# Mutating an antibody Fv against a protein adenylyltransferase

The target was a protein adenylyltransferase from Euryarchaeota, or possibly one domain of it: MVDPKKNEEIGTYLHKLHEMLPDLKKRYPVSYMGIFGSVVRGEQTSSSDLDILVEFNGTITLLGYARLEEELSQAFGVRVDLVSKNALKPRIGRHILAEVVEA

The starting Fv had a heavy chain (HC) and a light chain (LC), each numbered sequentially here: VH: EVQLVQSGAEVKKPGASVKVSCKASGYYFIGNEMHWVRQAPGQGLEWIGGIYPYDGKTFYRRKFQGRVTMTADTSTSTVYMELSSLRSEDTAVYYCARANRLYGIFNYWGQGTLVTVSS VL: DVQVTQSPSSLSASVGDRVTITCRSSESAADSNGNNPLSWYLHKPGKAPQLLIYEASNLASGVPDRFSGSGSGTDFTLTISSLQPEDFATYYCQQYSNGTYTFGQGTKVEIK

The two are predicted to dock like this:
């Protein structure tokens, strides 16, 4: 049986990310965001990062990427590990394909 | 493990409607689009449309616009496809499939539901 | 409207043969990032379709490495390096573009 608190937590993260997306797309070249990792599997602990997958449809600088990651971390109140689809190797991409949830 | 279990075969007369269900398990239902693909006898696969259960937004191929309605019941993790004004050429096996929009694919499929339209 | 055409429509082959199926799209499959969301499926009567290849060349989980995909833009190829008895099926390419999914008409691979 899925832990109701952990199931509610992923729903809360998805809702918040969905609400942020229109503004994020105005300020960053973001075309897609999704959540993956332990939160989607219900395996998260109090020390777990929130894994967010991003796809960009334009150029982002290293500084811009770091600012986006920090902005997300502050918004969610947890450490966000922002992962770019464009940088994924195929083996890791297959793994993320199996679990990612679009915002 | 991801499972998509569809309702049983249907026999309908022309002009009637059919409603096929797809019950999902093993993944976060509301965050993943569910789509429908059919195959008529002797024909290839044909995309019909889909629904995003999170907000109920639907995507219909133009050919089916006006005849198809897709809904989702989040309390039962079930998607429904209703096709109205049935014709003999709507005879097909109907599949539900979980889409992954990031890669533009259908990575999990239901077992299929045969819908037969005959007078 | 995107049109996707496969070639050939059918073929006969023996176990051990190298099989090549092509897929041609009326519009480039490349997205703004240069990815090609073109995929290949295997479909047998009475069974659900099975994903083989995604983004032109990536092997899906659990798919044997005798399957490979290549191509970009409008022209794509599925290759089966050494046909096995379980590979007799109908194969479909599928393009994703602008929120729509378009399948090719299928290629039936039959035992000789």

All structures and effects on binding described here were predicted by computation, and none was measured in a laboratory.

## 1. HC R to Q at position 101

Mutating R to Q at position 101, in CDR-H3, made the Fv less likely to bind, by the model. HC R101 had formed a salt bridge with target E102, whereas the glutamine variant could not be placed reliably on the target. Glutamine is shorter and neutral, so lost reach or charge may have been responsible. The starting Fv remained the working design.

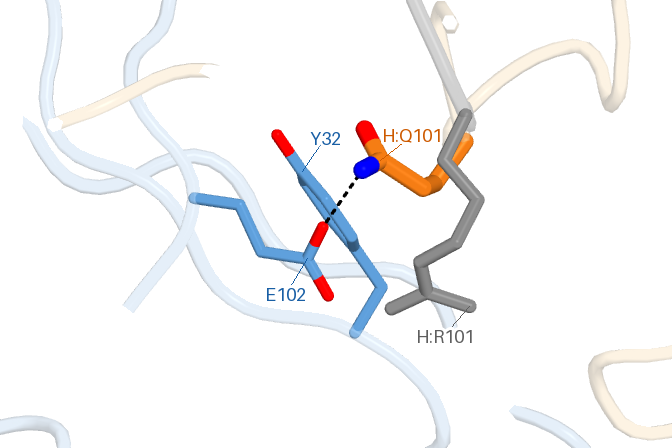
HC R to Q at position 101, with the old side chain in gray, the new one in orange, and target Y32 and E102 in blue. Each close-up shows one of several predicted models, with close polar atoms joined by dashes; the text follows the consensus of the predictions, so the two can differ.

## 2. HC R to M at position 101

With R to M at the same position, the modelled interface deteriorated. No dependable binding arrangement emerged. Methionine is long and flexible but cannot pair with the carboxylate of target E102, which suggested that a long side chain alone was insufficient.

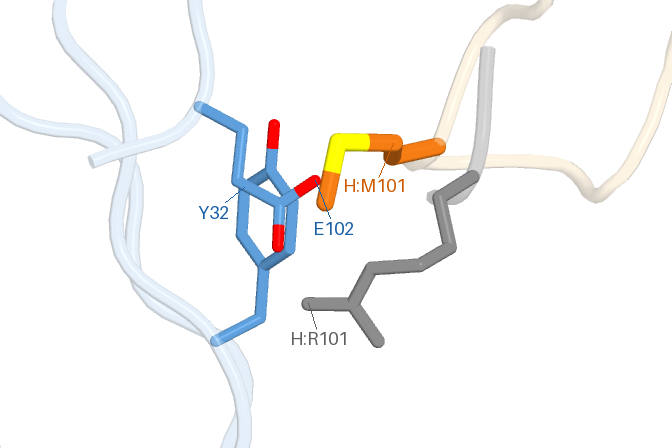
HC R to M at position 101, overlaid on the earlier design's pose, with target Y32 and E102.

## 3. HC R to P at position 101

The model rated R to P at position 101 less likely to bind than the working design. The variant's placement was uncertain. Proline removed the charge that had faced target E102, and its ring may also have forced an unsuitable shape on the loop.

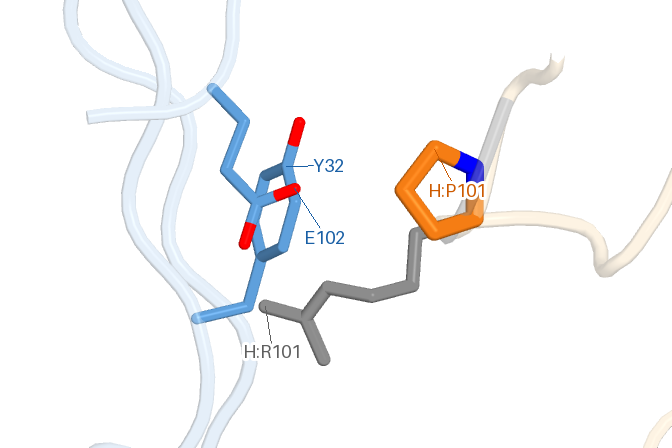
HC R to P at position 101, superimposed on the earlier design's pose, beside target Y32 and E102.

## 4. HC R to H at position 101

The modelled interface deteriorated after R to H at position 101. No trustworthy contacts could be assigned in place of the salt bridge to target E102. Histidine is shorter than arginine and mostly uncharged at neutral pH. Together, these substitutions suggested that the site favored arginine's combination of length, charge and hydrogen bonding, and HC R101 stayed.

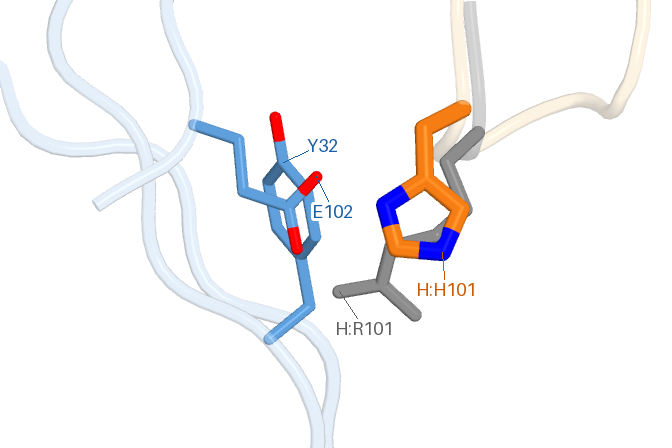
HC R to H at position 101, near target Y32 and E102.

## 5. HC I to M at position 105

Changing I to M at position 105, also in CDR-H3, lowered the predicted likelihood of binding. HC I105 had rested against target L97, but the variant had no well-defined position on the target. Both side chains are hydrophobic, so isoleucine's branched, less flexible shape probably mattered.

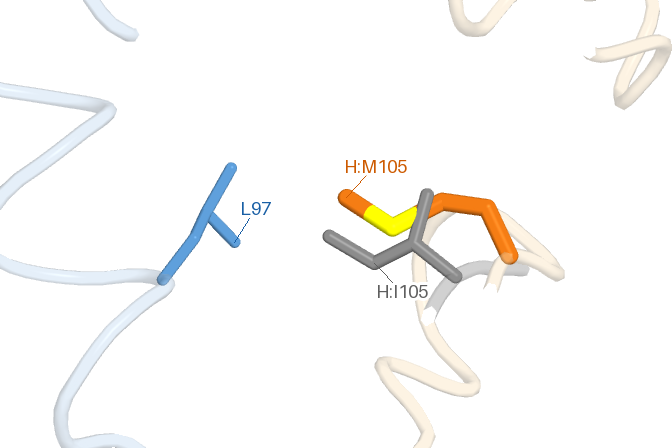
HC I to M at position 105, with target L97.

## 6. LC N to Y at position 35

In CDR-L1, N to Y at position 35 caused the modelled interface to deteriorate. LC N35 had only grazed target E55, K85 and N86. Tyrosine may have been too large for this polar patch, although the variant's structure was too uncertain to confirm crowding.

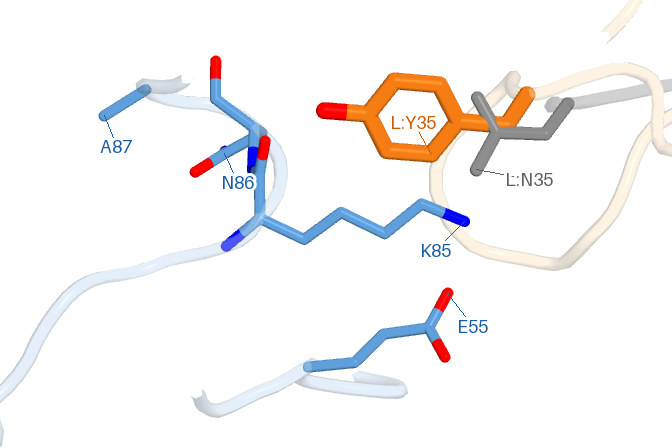
LC N to Y at position 35, with target E55, K85, N86 and A87.

## 7. LC N to R at position 58

The variant with N to R at position 58, in CDR-L2, was less likely to bind, by the model. LC N58 had made only marginal contact with target P90, and the arginine variant lacked a reliable placement. So little contact did not explain the decline.

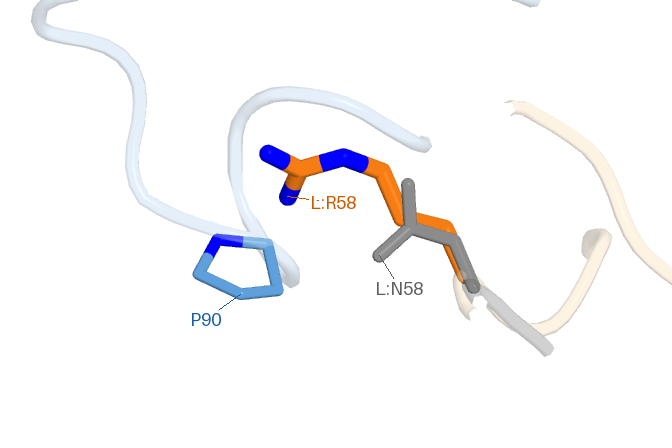
LC N to R at position 58, near target P90.

## 8. HC Y to N at position 103

Predicted binding became less likely with Y to N at position 103, in CDR-H3. HC Y103 had lain against target K85 and L97, and without it the model found no convincing complex. Small, polar asparagine probably could not replace a ring that covered both leucine and the hydrocarbon stem of lysine.

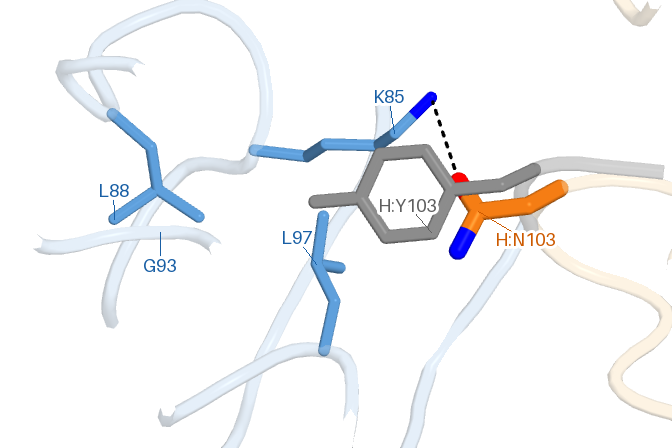
HC Y to N at position 103, with target K85, L88, G93 and L97.

## 9. HC Y to E at position 103

On mutating Y to E at position 103, the modelled interface deteriorated. Glutamate could in principle pair with target K85, but no dependable structure supported that pairing. Losing the ring and bringing a charge near hydrophobic target L97 were plausible costs.

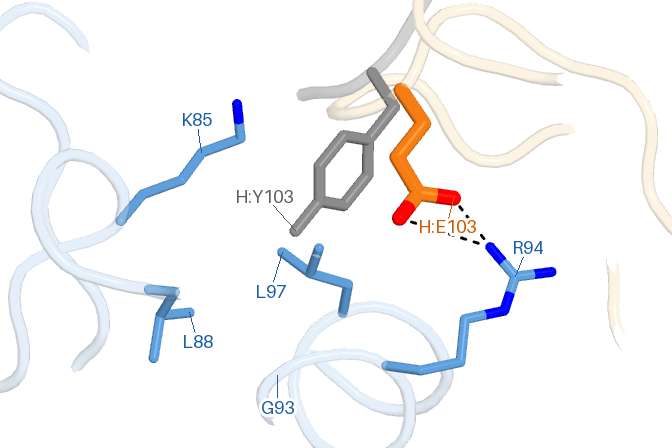
HC Y to E at position 103, with target K85, L88, G93, R94 and L97.

## 10. HC R to Q at position 98

R to Q at position 98 left the Fv less likely to bind, by the model. HC R98, at the base of CDR-H3, had lightly brushed target L97 and A98, and the variant's contacts could not be established. Arginine may have supported the loop, but its faint target contacts offered no clear explanation. The working design was still the starting Fv.

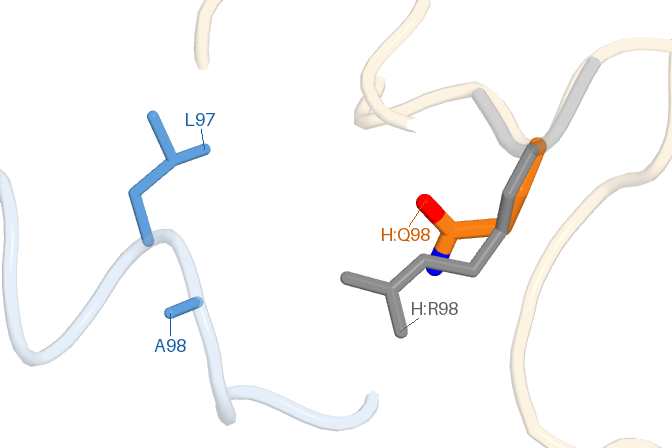
HC R to Q at position 98, beside target L97 and A98.

## 11. HC N to A at position 107

With N to A at position 107, in CDR-H3, the modelled interface improved greatly, and this variant became the working design. HC N107 had only skimmed target L97, and alanine made no persistent target contact. Elsewhere, a backbone hydrogen bond from LC L59 to target R94 disappeared.

These contacts did not account for the gain. One possibility was that a small, nonpolar residue let CDR-H3 settle into a more favorable shape.

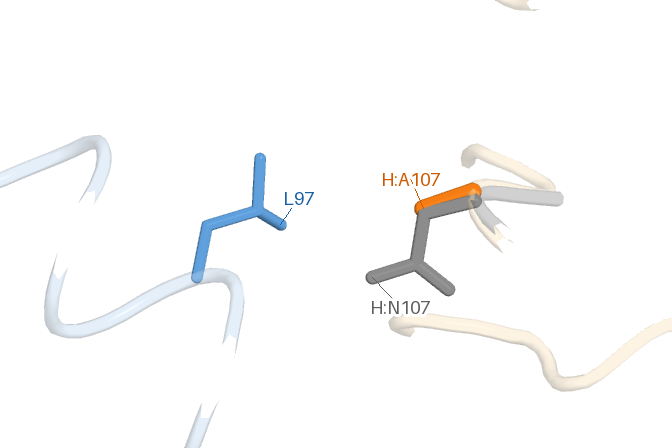
HC N to A at position 107, near target L97.

## 12. HC Y to V at position 28

The model judged Y to V at position 28, in CDR-H1, far more likely to bind than the working design. HC Y28 had packed against target I10, L14 and V101. Valine kept the contacts with I10 and V101 but gave up L14, and a backbone hydrogen bond between HC L102 and target K85 was also lost.

A compact, branched side chain may have fitted this aliphatic patch more easily than a bulky ring with a hydroxyl. HC V28 joined HC A107 in the working design.

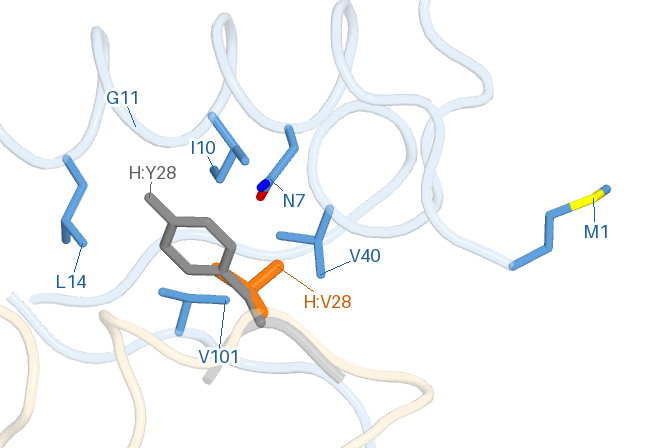
HC Y to V at position 28, with target residues including I10, L14 and V101.

## 13. LC S to V at position 32

After S to V at position 32, in CDR-L1, the predicted likelihood of binding was about the same. LC S32 had scarcely reached target N57, whereas valine packed against it. A nonpolar contact with a polar loop residue presumably offered little, and the working design kept serine.

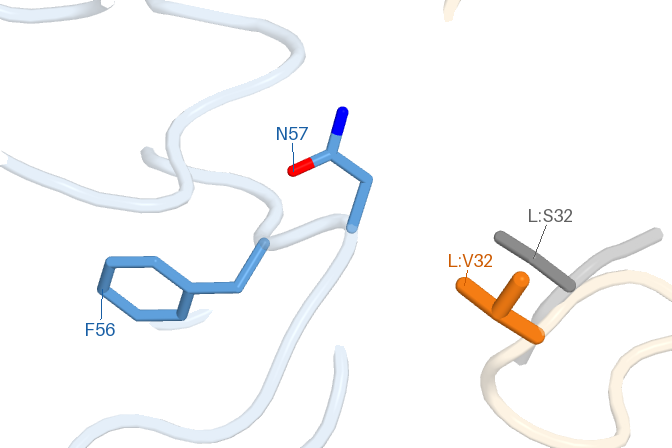
LC S to V at position 32, beside target F56 and N57.

## 14. HC Y to F at position 103

The modelled interface held roughly steady with Y to F at position 103. Phenylalanine preserved the packing against target K85 and L97, and HC L102 regained its backbone hydrogen bond to K85. Set beside the asparagine and glutamate variants, this suggested that the ring mattered and the hydroxyl was dispensable. The mutation was not carried forward.

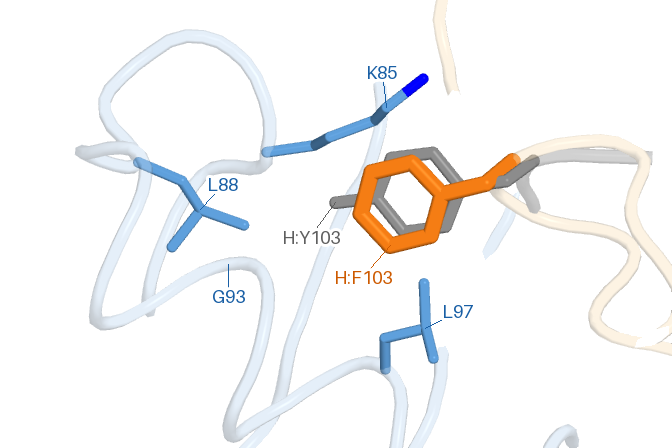
HC Y to F at position 103, with target K85, L88, G93 and L97.

## 15. LC N to H at position 35

Mutating N to H at position 35 improved the modelled interface, and the mutation entered the working design. Where LC N35 had only grazed the target, histidine packed against target K85 and hydrogen bonded to target N86. Its small polar ring may have filled a space that asparagine left open and tyrosine overfilled.

Elsewhere, HC N32 and HC R98 gained hydrogen bonds to the backbones of target V100 and L97, respectively, and the HC L102 backbone bonded to target K85. An unfavorable closeness between acidic HC E33 and target E102 disappeared, as did the salt bridge from HC R101 to E102. The benefit may therefore have involved both chains.

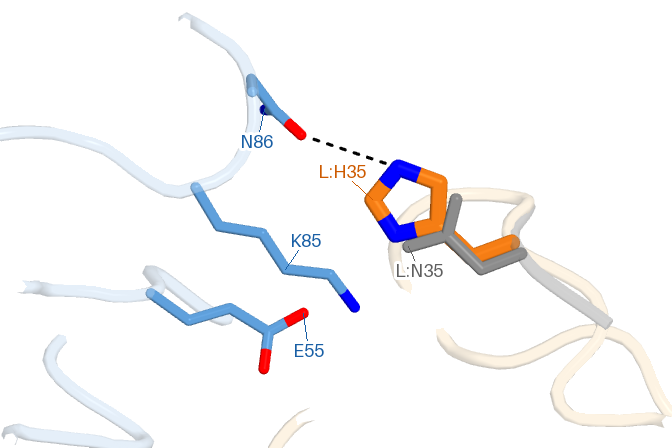
LC N to H at position 35, with target E55, K85 and N86.

## The final design and what the target wanted

The best design combined HC N to A at position 107, HC Y to V at position 28 and LC N to H at position 35. By the model, it was far more likely to bind than the starting Fv, and its interface was predicted with confidence.

Its sequence was: VH: EVQLVQSGAEVKKPGASVKVSCKASGYVFIGNEMHWVRQAPGQGLEWIGGIYPYDGKTFYRRKFQGRVTMTADTSTSTVYMELSSLRSEDTAVYYCARANRLYGIFAYWGQGTLVTVSS VL: DVQVTQSPSSLSASVGDRVTITCRSSESAADSNGHNPLSWYLHKPGKAPQLLIYEASNLASGVPDRFSGSGSGTDFTLTISSLQPEDFATYYCQQYSNGTYTFGQGTKVEIK

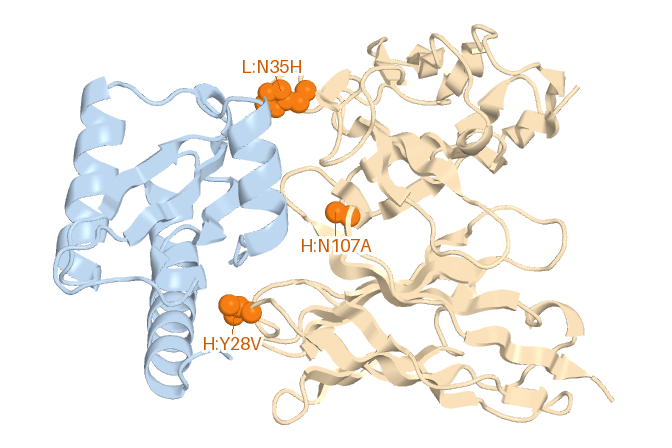
The whole final complex, with the target in pale blue, the binder in pale orange and side chains that differ from the start as orange spheres.

The predictions favored close packing around target L97, with branched HC I105 and an aromatic ring at HC position 103, joined by HC N100 and LC Y54. Compact HC V28 suited target I10 and V101, while HC I30, Y52 and Y54 covered the helix carrying target L14, H15 and H18. Small alanine was preferred at HC position 107, despite lacking steady contact.

Among polar residues, the predictions favored histidine at LC position 35, facing target K85 and N86, alongside the salt bridge from LC E55 to K85. They also favored arginine at HC positions 98 and 101. In the final complex, both hydrogen bonded to the target backbone, and HC R101 packed against target Y32 and E102, so its value probably went beyond a salt bridge.

The model disfavored replacing either arginine, as well as asparagine or glutamate at HC position 103, methionine at HC position 105, arginine at LC position 58, and bulky tyrosine at HC position 28 or LC position 35.